Student: The target is the cyanophage baseplate Pam3 plug gp18 domain-containing protein from Enterobacteriaceae, possibly one domain of it: MQPAYYEINVIPSIADQEFTSSLNGVVLNMRLFFATTTKLWWLEISDADMTVTLSQICLRPGVWHKLSGKMPGYTGAGAVGVARLRPNEPFGDVNAFAGGFGLFFYDEVESE

The starting binder is an antibody Fv: VH: QVQLVQSGAEVKKPGASVKVSCKASGYTFIYNYMNWVRQAPGQGLEWMGEIIIYTDSTYYDEKFQGRVTMTRDTSISTAYMELSRLRSDDTAVYYCARQKLLDYGTLDYWGQGTTVTVSS VL: DIQMTQSPSFLSASVGDRVTITCRASQSIDDDLAWYQQKPEKAPKRLIYKADNLESGVPSRFSGSGSGTEFTLTISSLQPEDFATYYCQQGYDDPLTFGQGTKLEIK

Structure prediction before any mutation:
Amino acid sequence: MQPAYYEINVIPSIADQEFTSSLNGVVLNMRLFFATTTKLWWLEISDADMTVTLSQICLRPGVWHKLSGKMPGYTGAGAVGVARLRPNEPFGDVNAFAGGFGLFFYDEVESE
Amino acid sequence: QVQLVQSGAEVKKPGASVKVSCKASGYTFIYNYMNWVRQAPGQGLEWMGEIIIYTDSTYYDEKFQGRVTMTRDTSISTAYMELSRLRSDDTAVYYCARQKLLDYGTLDYWGQGTTVTVSS
Amino acid sequence: DIQMTQSPSFLSASVGDRVTITCRASQSIDDDLAWYQQKPEKAPKRLIYKADNLESGVPSRFSGSGSGTEFTLTISSLQPEDFATYYCQQGYDDPLTFGQGTKLEIK
Repeated sequence: MQPAYYEINVIPSIADQEFTSSLNGVVLNMRLFFATTTKLWWLEISDADMTVTLSQICLRPGVWHKLSGKMPGYTGAGAVGVARLRPNEPFGDVNAFAGGFGLFFYDEVESE
Repeated sequence: QVQLVQSGAEVKKPGASVKVSCKASGYTFIYNYMNWVRQAPGQGLEWMGEIIIYTDSTYYDEKFQGRVTMTRDTSISTAYMELSRLRSDDTAVYYCARQKLLDYGTLDYWGQGTTVTVSS
Repeated sequence: DIQMTQSPSFLSASVGDRVTITCRASQSIDDDLAWYQQKPEKAPKRLIYKADNLESGVPSRFSGSGSGTEFTLTISSLQPEDFATYYCQQGYDDPLTFGQGTKLEIK
């Protein structure tokens, strides 16, 4: 199984942002925010109509969060996660996504 | 299938440089790190550094800083490691090894190794 | 830098034995540890990732455990093909570092 990767474009250095993203054909609402007290980044995922919060994820580089079973109506084998894109940069920083880290979706869709 | 194919064995004199290539196939090259690890005869594994293929950013172990250069050519899915000012204790097998962008820190596929011998 | 210390450095065992190799990190690395098997004249092969996840195609007699600073690789019933050198490696922080290796020999 060959994963297909997409970088989710976010506005860098914004502590709290909300946007829509299409993940494997499913349109979702996302909120990316930095909790300044704990220095942790969070991703909230809701359906496109924002009627139900589907998942609330504490992001950590190298930790993948599978979406199946957590998101009613999402049938893909996809996950979201953070990857380090430059060495020696802190993740617990409001500027984390200004080049040091990227937010990614991957789908383990087979290439058969 | 994932495959990493390295360039052939090299014999060098002290003071020379060597450039080892690592051609990747069977996966999307840019969504990965390439690591270089060497192993001197009868010794353990020694990490030399990494290149983040997506951004072309590099990190070298302090031992090799100033002597090693890691590069890549995304048009041919190939990573390179160049080690300069070779010494006899640089004699080793040099491996390239893949780290998935999203499986941070460990090395799932390895090249076959390139033996570099440094002798006068 | 995170130091990885393996013990033992050499292990002599018989087919059918249960063997355990340990790896200690100089600081917490959570579960970001892999185990590799290397046979003579071959590249290392990853057996275990994230401390306890068995790589596809690796026999179930191999298992990993641990988190934080102390980790183990266990082979529950040693087979002739398991005589090799084993390495742990932390993937938590750059520079990535390996244990010094454990050579497993037939008794």

Where does it sit?

Tutor: On strands bearing target Tyr5, Glu7, Gly81 to Arg84 and Phe104, and on loops around Trp64 and Leu85 to Asn88. Numbering is sequential along each chain. None of these binders has been made or assayed, so structures and binding effects alike are predictions.

Student: What does VH Y33W do in CDR-H1?

Tutor: Predicted affinity falls sharply from the start. VH Tyr33 hydrogen-bonds to the backbone of target Arg84. Tryptophan is larger and lacks the hydroxyl, which may cost that bond, but the variant cannot be placed reliably.

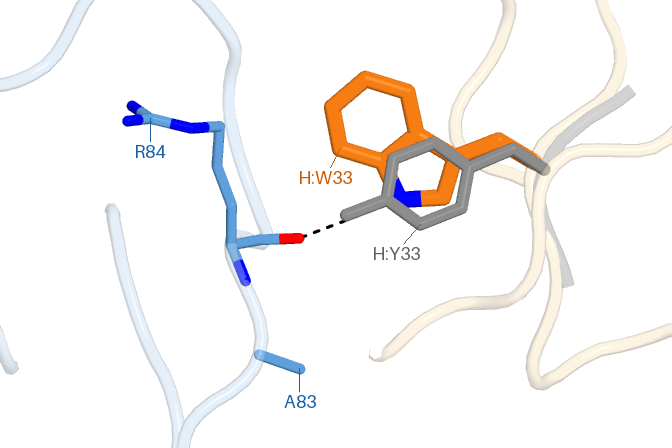
VH Y33W beside target Ala83 and Arg84, with the old side chain gray, the new one orange and target residues blue. Here and below, any dashes link polar atoms that lie close in one sampled model; the text goes by what most predictions agree on, which may be fewer bonds.

Student: And VH Y33L with VL K50S?

Tutor: Predicted affinity decreases, and the binding position is again uncertain. Leucine's side chain cannot hydrogen-bond to target Arg84. VL Lys50, in CDR-L2, has no consistent contact to lose, so the tyrosine is the likelier cause, though the mutations aren't separated.

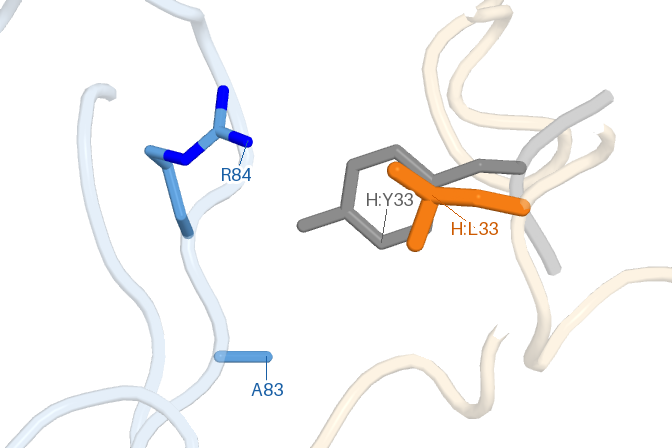
VH Y33L beside target Ala83 and Arg84.

Student: What about VH Y27W with I52M?

Tutor: There is a large decrease in predicted affinity. VH Tyr27 in CDR-H1 only grazes target Gln2, while VH Ile52 in CDR-H2 rests against target Leu85 and Arg86. Flexible methionine may fit that loop less well, but without a trustworthy pose neither mutation can be singled out.

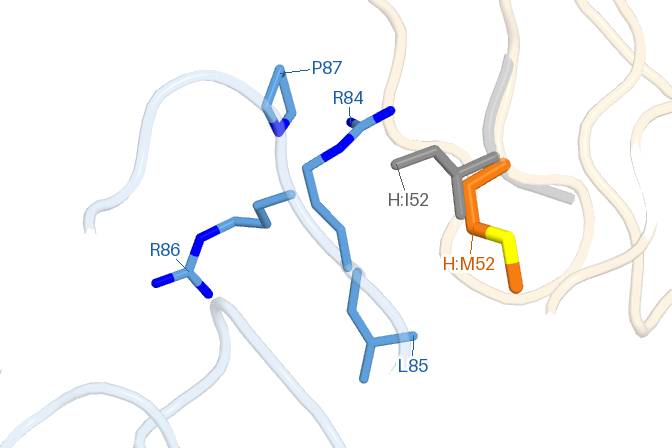
VH I52M laid onto the earlier design's pose, with target Arg84 to Pro87.

Student: How do VH T55I and Y59H fare in CDR-H2?

Tutor: Predicted affinity falls steeply. VH Thr55 touches target Leu85 and hydrogen-bonds to its backbone, while VH Tyr59 lies against target Pro87 and Asn88. Isoleucine has no hydroxyl and histidine offers a smaller ring. Either could matter, but the new contacts are unresolved.

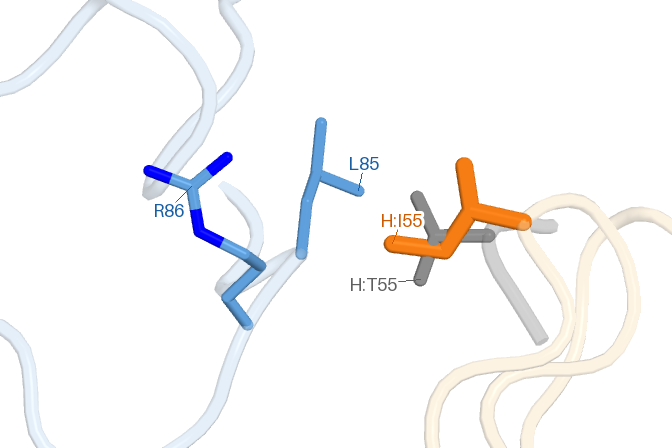
VH T55I laid onto the earlier design's pose, with target Leu85 and Arg86.

Student: What happens with VH L101F in CDR-H3?

Tutor: Predicted affinity rises, and this variant replaces the start as the running best. Leucine contacts target Ala83 and Phe104; phenylalanine keeps both and adds Tyr5 and Leu85. Its broad ring probably covers this hydrophobic patch more fully.

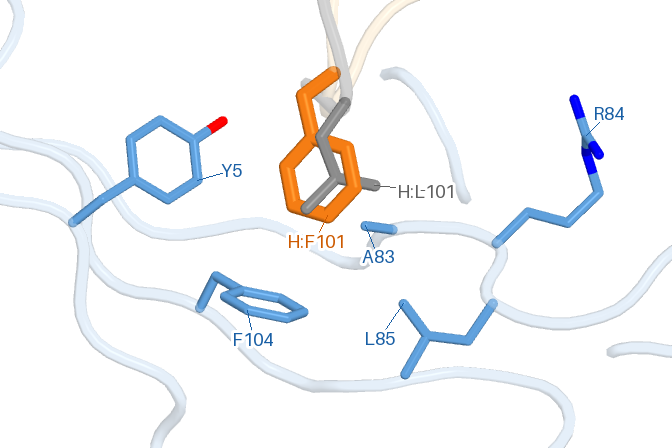
VH L101F among target Tyr5, Ala83, Arg84, Leu85 and Phe104.

Student: Suppose VH Y104P is added in the same loop?

Tutor: Predicted affinity holds about level, so it isn't kept. VH Tyr104 leans on target Val63, whereas proline just brushes Gly62. The tyrosine's contact apparently contributes little.

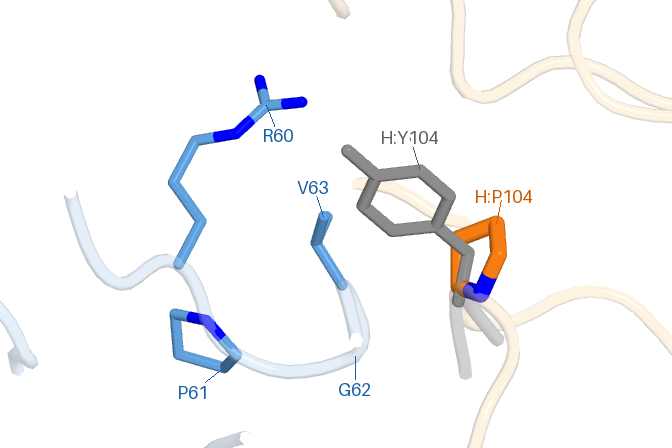
VH Y104P beside target Arg60 to Val63.

Student: And VH D103V with Y104Q?

Tutor: Predicted affinity is essentially unchanged, and the running best stands. VH residue 103 skims target Gly62 as either aspartate or valine. Glutamine trades the contact with target Val63 for faint ones with Pro61 and Gly62. Both positions seem peripheral.

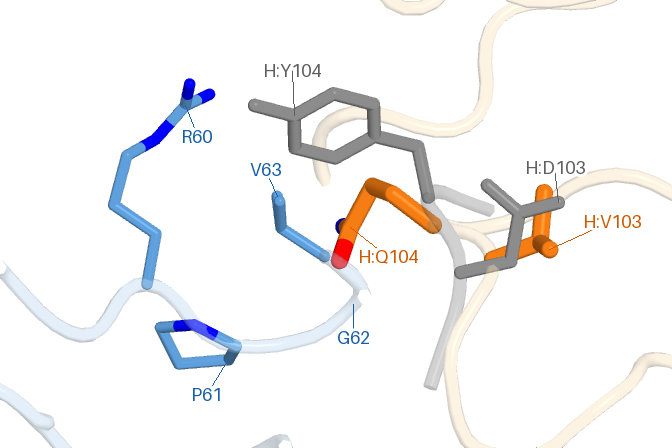
VH D103V and Y104Q beside target Arg60 to Val63.

Student: What does VH Y33D do?

Tutor: It decreases predicted affinity. In the running best, VH Tyr33 both lies against target Arg84 and bonds to its backbone. Aspartate forms a salt bridge with that arginine instead, and VH Ile52 gains contact with target Pro87. A charge pair must pay to shed water, and apparently doesn't replace the ring and hydroxyl. None of the three substitutes offers both.

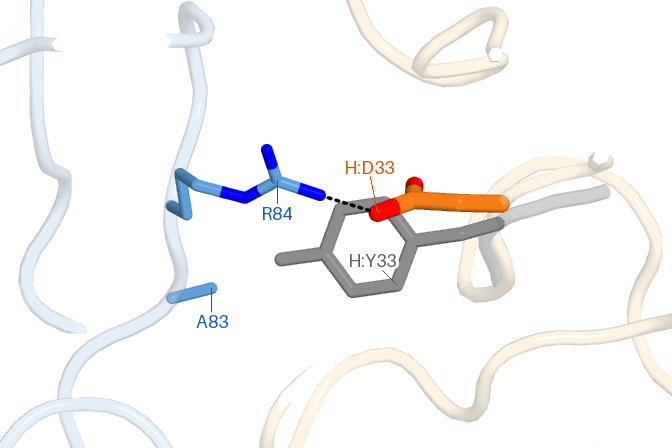
VH Y33D beside target Ala83 and Arg84.

Student: How about VH T55F?

Tutor: Predicted affinity decreases greatly. Phenylalanine still touches target Leu85 but loses the backbone hydrogen bond, and the binder shifts. VH Tyr54 loses target Glu7 and Leu85, and VH Tyr31 loses its bond to the backbone of target Tyr5. New contacts, from VH Leu102 to target Gly62 and VH Tyr104 to target Arg84, don't compensate. A small hydroxyl side chain may be what seats this loop.

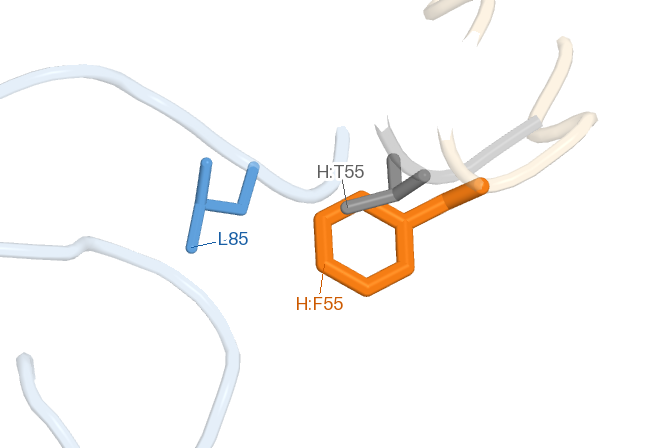
VH T55F beside target Leu85.

Student: What about VH N32S with L102I?

Tutor: Predicted affinity increases, so both join L101F in the running best. VH residue 32, in CDR-H1, has no persistent contact before or after. In CDR-H3, Leu102 meets target Trp64 and Gly81 to Ala83, while isoleucine meets target Tyr5, Trp64 and Tyr106. Its different branching may suit these aromatics, or serine may act indirectly; the credit can't be divided.

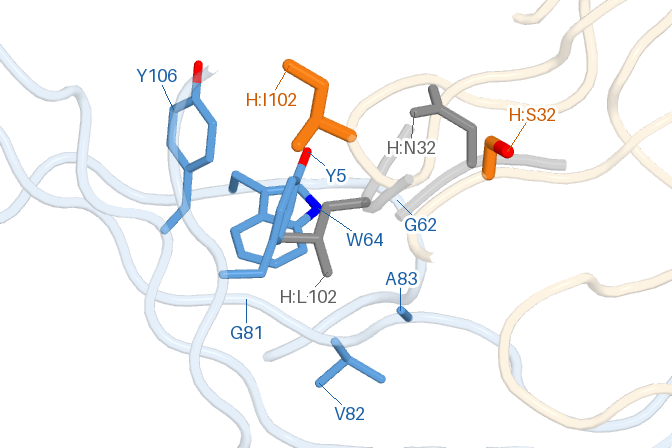
VH L102I and N32S, with target residues including Tyr5, Trp64 and Tyr106.

Student: And VH G105R, in CDR-H3?

Tutor: Predicted affinity rises, making this the running best. Glycine has no stable contact, whereas arginine lies against target Arg84 despite their like charges. VH Gln99 gains a hydrogen bond to Arg84, and VH Ile102 exchanges target Tyr5 and Tyr106 for Gly62 and Val63. Arginines can stack, and the salt bridge from VH Glu50 to Arg84 may soften the repulsion.

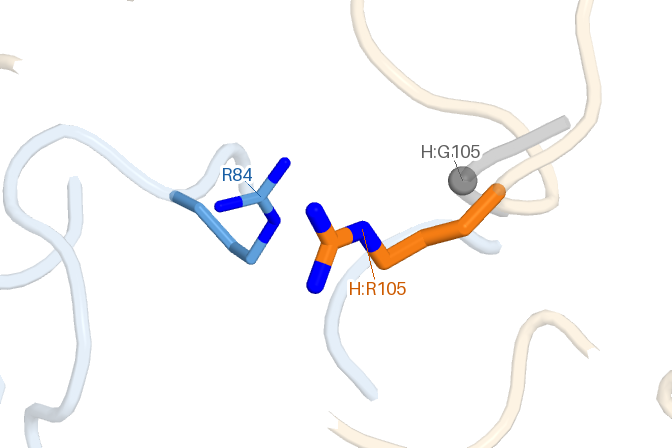
VH G105R beside target Arg84.

Student: What comes of VH Y54W with I102W?

Tutor: Predicted affinity falls. In CDR-H2, Trp54 keeps tyrosine's contacts with target Leu85 and Phe104 but loses its hydrogen bond to Glu7. VH Trp102 reaches target Tyr5 and Tyr106 while giving up Gly62, Val63, Val82, Ala83 and a backbone hydrogen bond with Trp64. VH Phe101 also loses target Tyr5, though some contacts form elsewhere. Extra aromatic bulk seems a poor trade, but either mutation could be responsible.

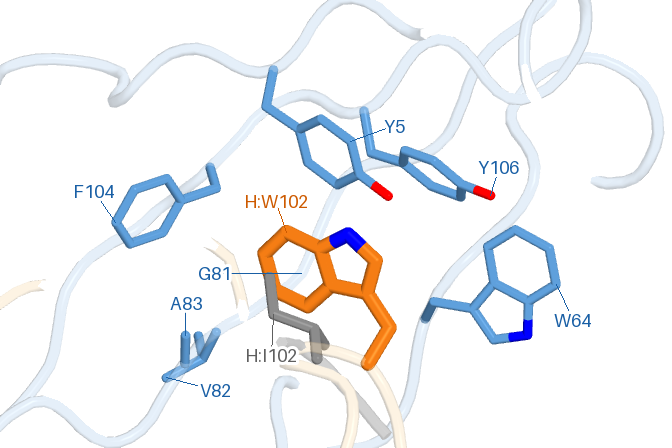
VH I102W among target residues including Tyr5, Trp64, Phe104 and Tyr106.

Student: How does VH I52W with T55L compare?

Tutor: Predicted affinity falls far below the running best. The binder adopts a different pose, with VH residue 52 leaving target Leu85 and Arg86 for Tyr5, Trp64, Ala83 and Phe104. VH Leu55 lacks threonine's backbone bond and only grazes target Leu85 and Phe104. Together, the larger side chains seem to unseat CDR-H2.

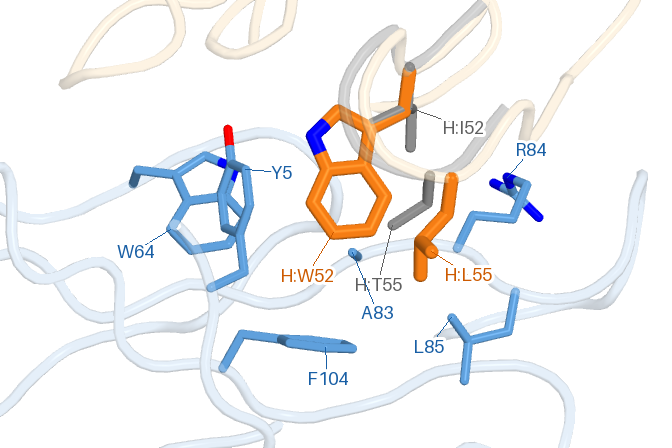
VH I52W and T55L, with the old binder laid onto the new pose, near target Tyr5, Trp64, Leu85 and Phe104.

Student: And VH F101S with Y104H?

Tutor: Predicted affinity decreases sharply, and no dependable pose emerges. Small, polar serine is unlikely to cover target Tyr5, Ala83, Leu85 and Phe104 as phenylalanine does. VH Tyr104 hardly reaches target Gly62 here and tolerates other replacements, so F101S is the likelier cause, though it isn't isolated.

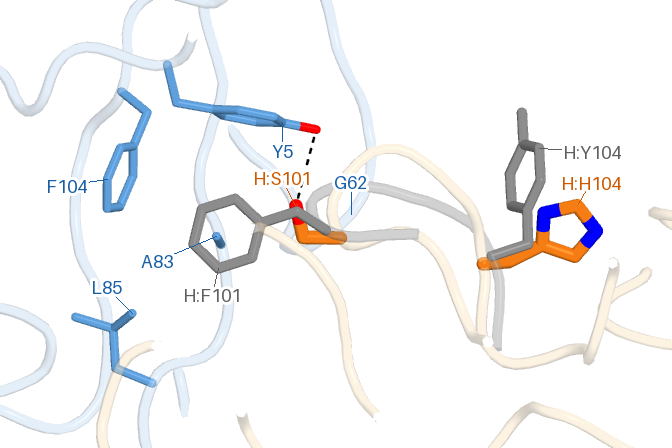
VH F101S and Y104H with target Tyr5, Gly62, Ala83, Leu85 and Phe104.

Student: What does VH E50Q do in CDR-H2?

Tutor: Predicted affinity decreases. The salt bridge with target Arg84 becomes a hydrogen bond, while VH Gln99 loses its bond to that arginine and VH Arg105 its packing. Glutamine is about glutamate's size, so the negative charge probably holds this cluster together.

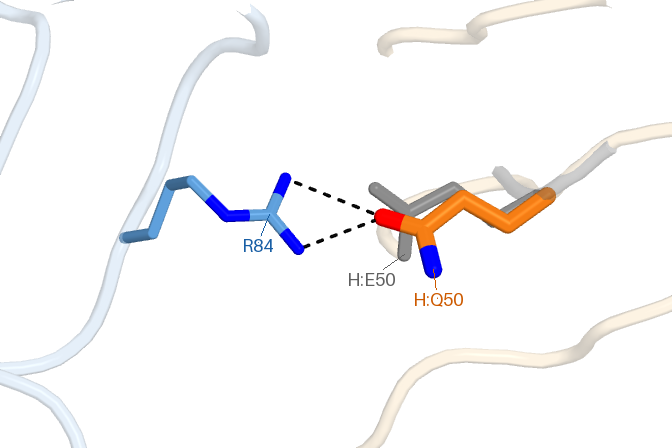
VH E50Q beside target Arg84.

Student: Which design is best overall?

Tutor: The one carrying VH N32S, L101F, L102I and G105R, with VL unchanged. Its predicted affinity is far above the start's, and its interface is modelled with confidence: VH: QVQLVQSGAEVKKPGASVKVSCKASGYTFIYSYMNWVRQAPGQGLEWMGEIIIYTDSTYYDEKFQGRVTMTRDTSISTAYMELSRLRSDDTAVYYCARQKFIDYRTLDYWGQGTTVTVSS VL: DIQMTQSPSFLSASVGDRVTITCRASQSIDDDLAWYQQKPEKAPKRLIYKADNLESGVPSRFSGSGSGTEFTLTISSLQPEDFATYYCQQGYDDPLTFGQGTKLEIK

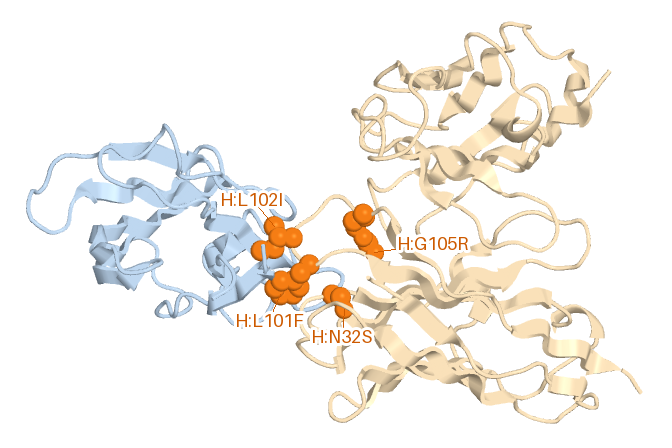
The whole final complex, with the target pale blue, the binder pale orange and side chains that differ from the start as orange spheres.

Student: So what does this target want from a binder?

Tutor: The predictions favor surrounding target Arg84 with a negative charge at VH 50, tyrosine at 33, a hydrogen-bonding glutamine at 99 and arginine at 105. For the hydrophobic surface around target Trp64, Ala83 and Phe104, they favor an aromatic ring at VH 101 and a branched aliphatic side chain at 102, where isoleucine is supported only alongside VH Ser32.

In CDR-H2, they favor keeping Ile52 and Tyr59 against the target's Leu85 to Asn88 loop, Tyr54 bonded to target Glu7, and Thr55 bonded to the backbone of target Leu85. VH 103 and 104 look tolerant. The changes to avoid are neutralizing VH Glu50, replacing VH Tyr33, putting larger hydrophobic groups at VH 55 and, less certainly, making VH 101 small and polar or crowding the interface with tryptophan.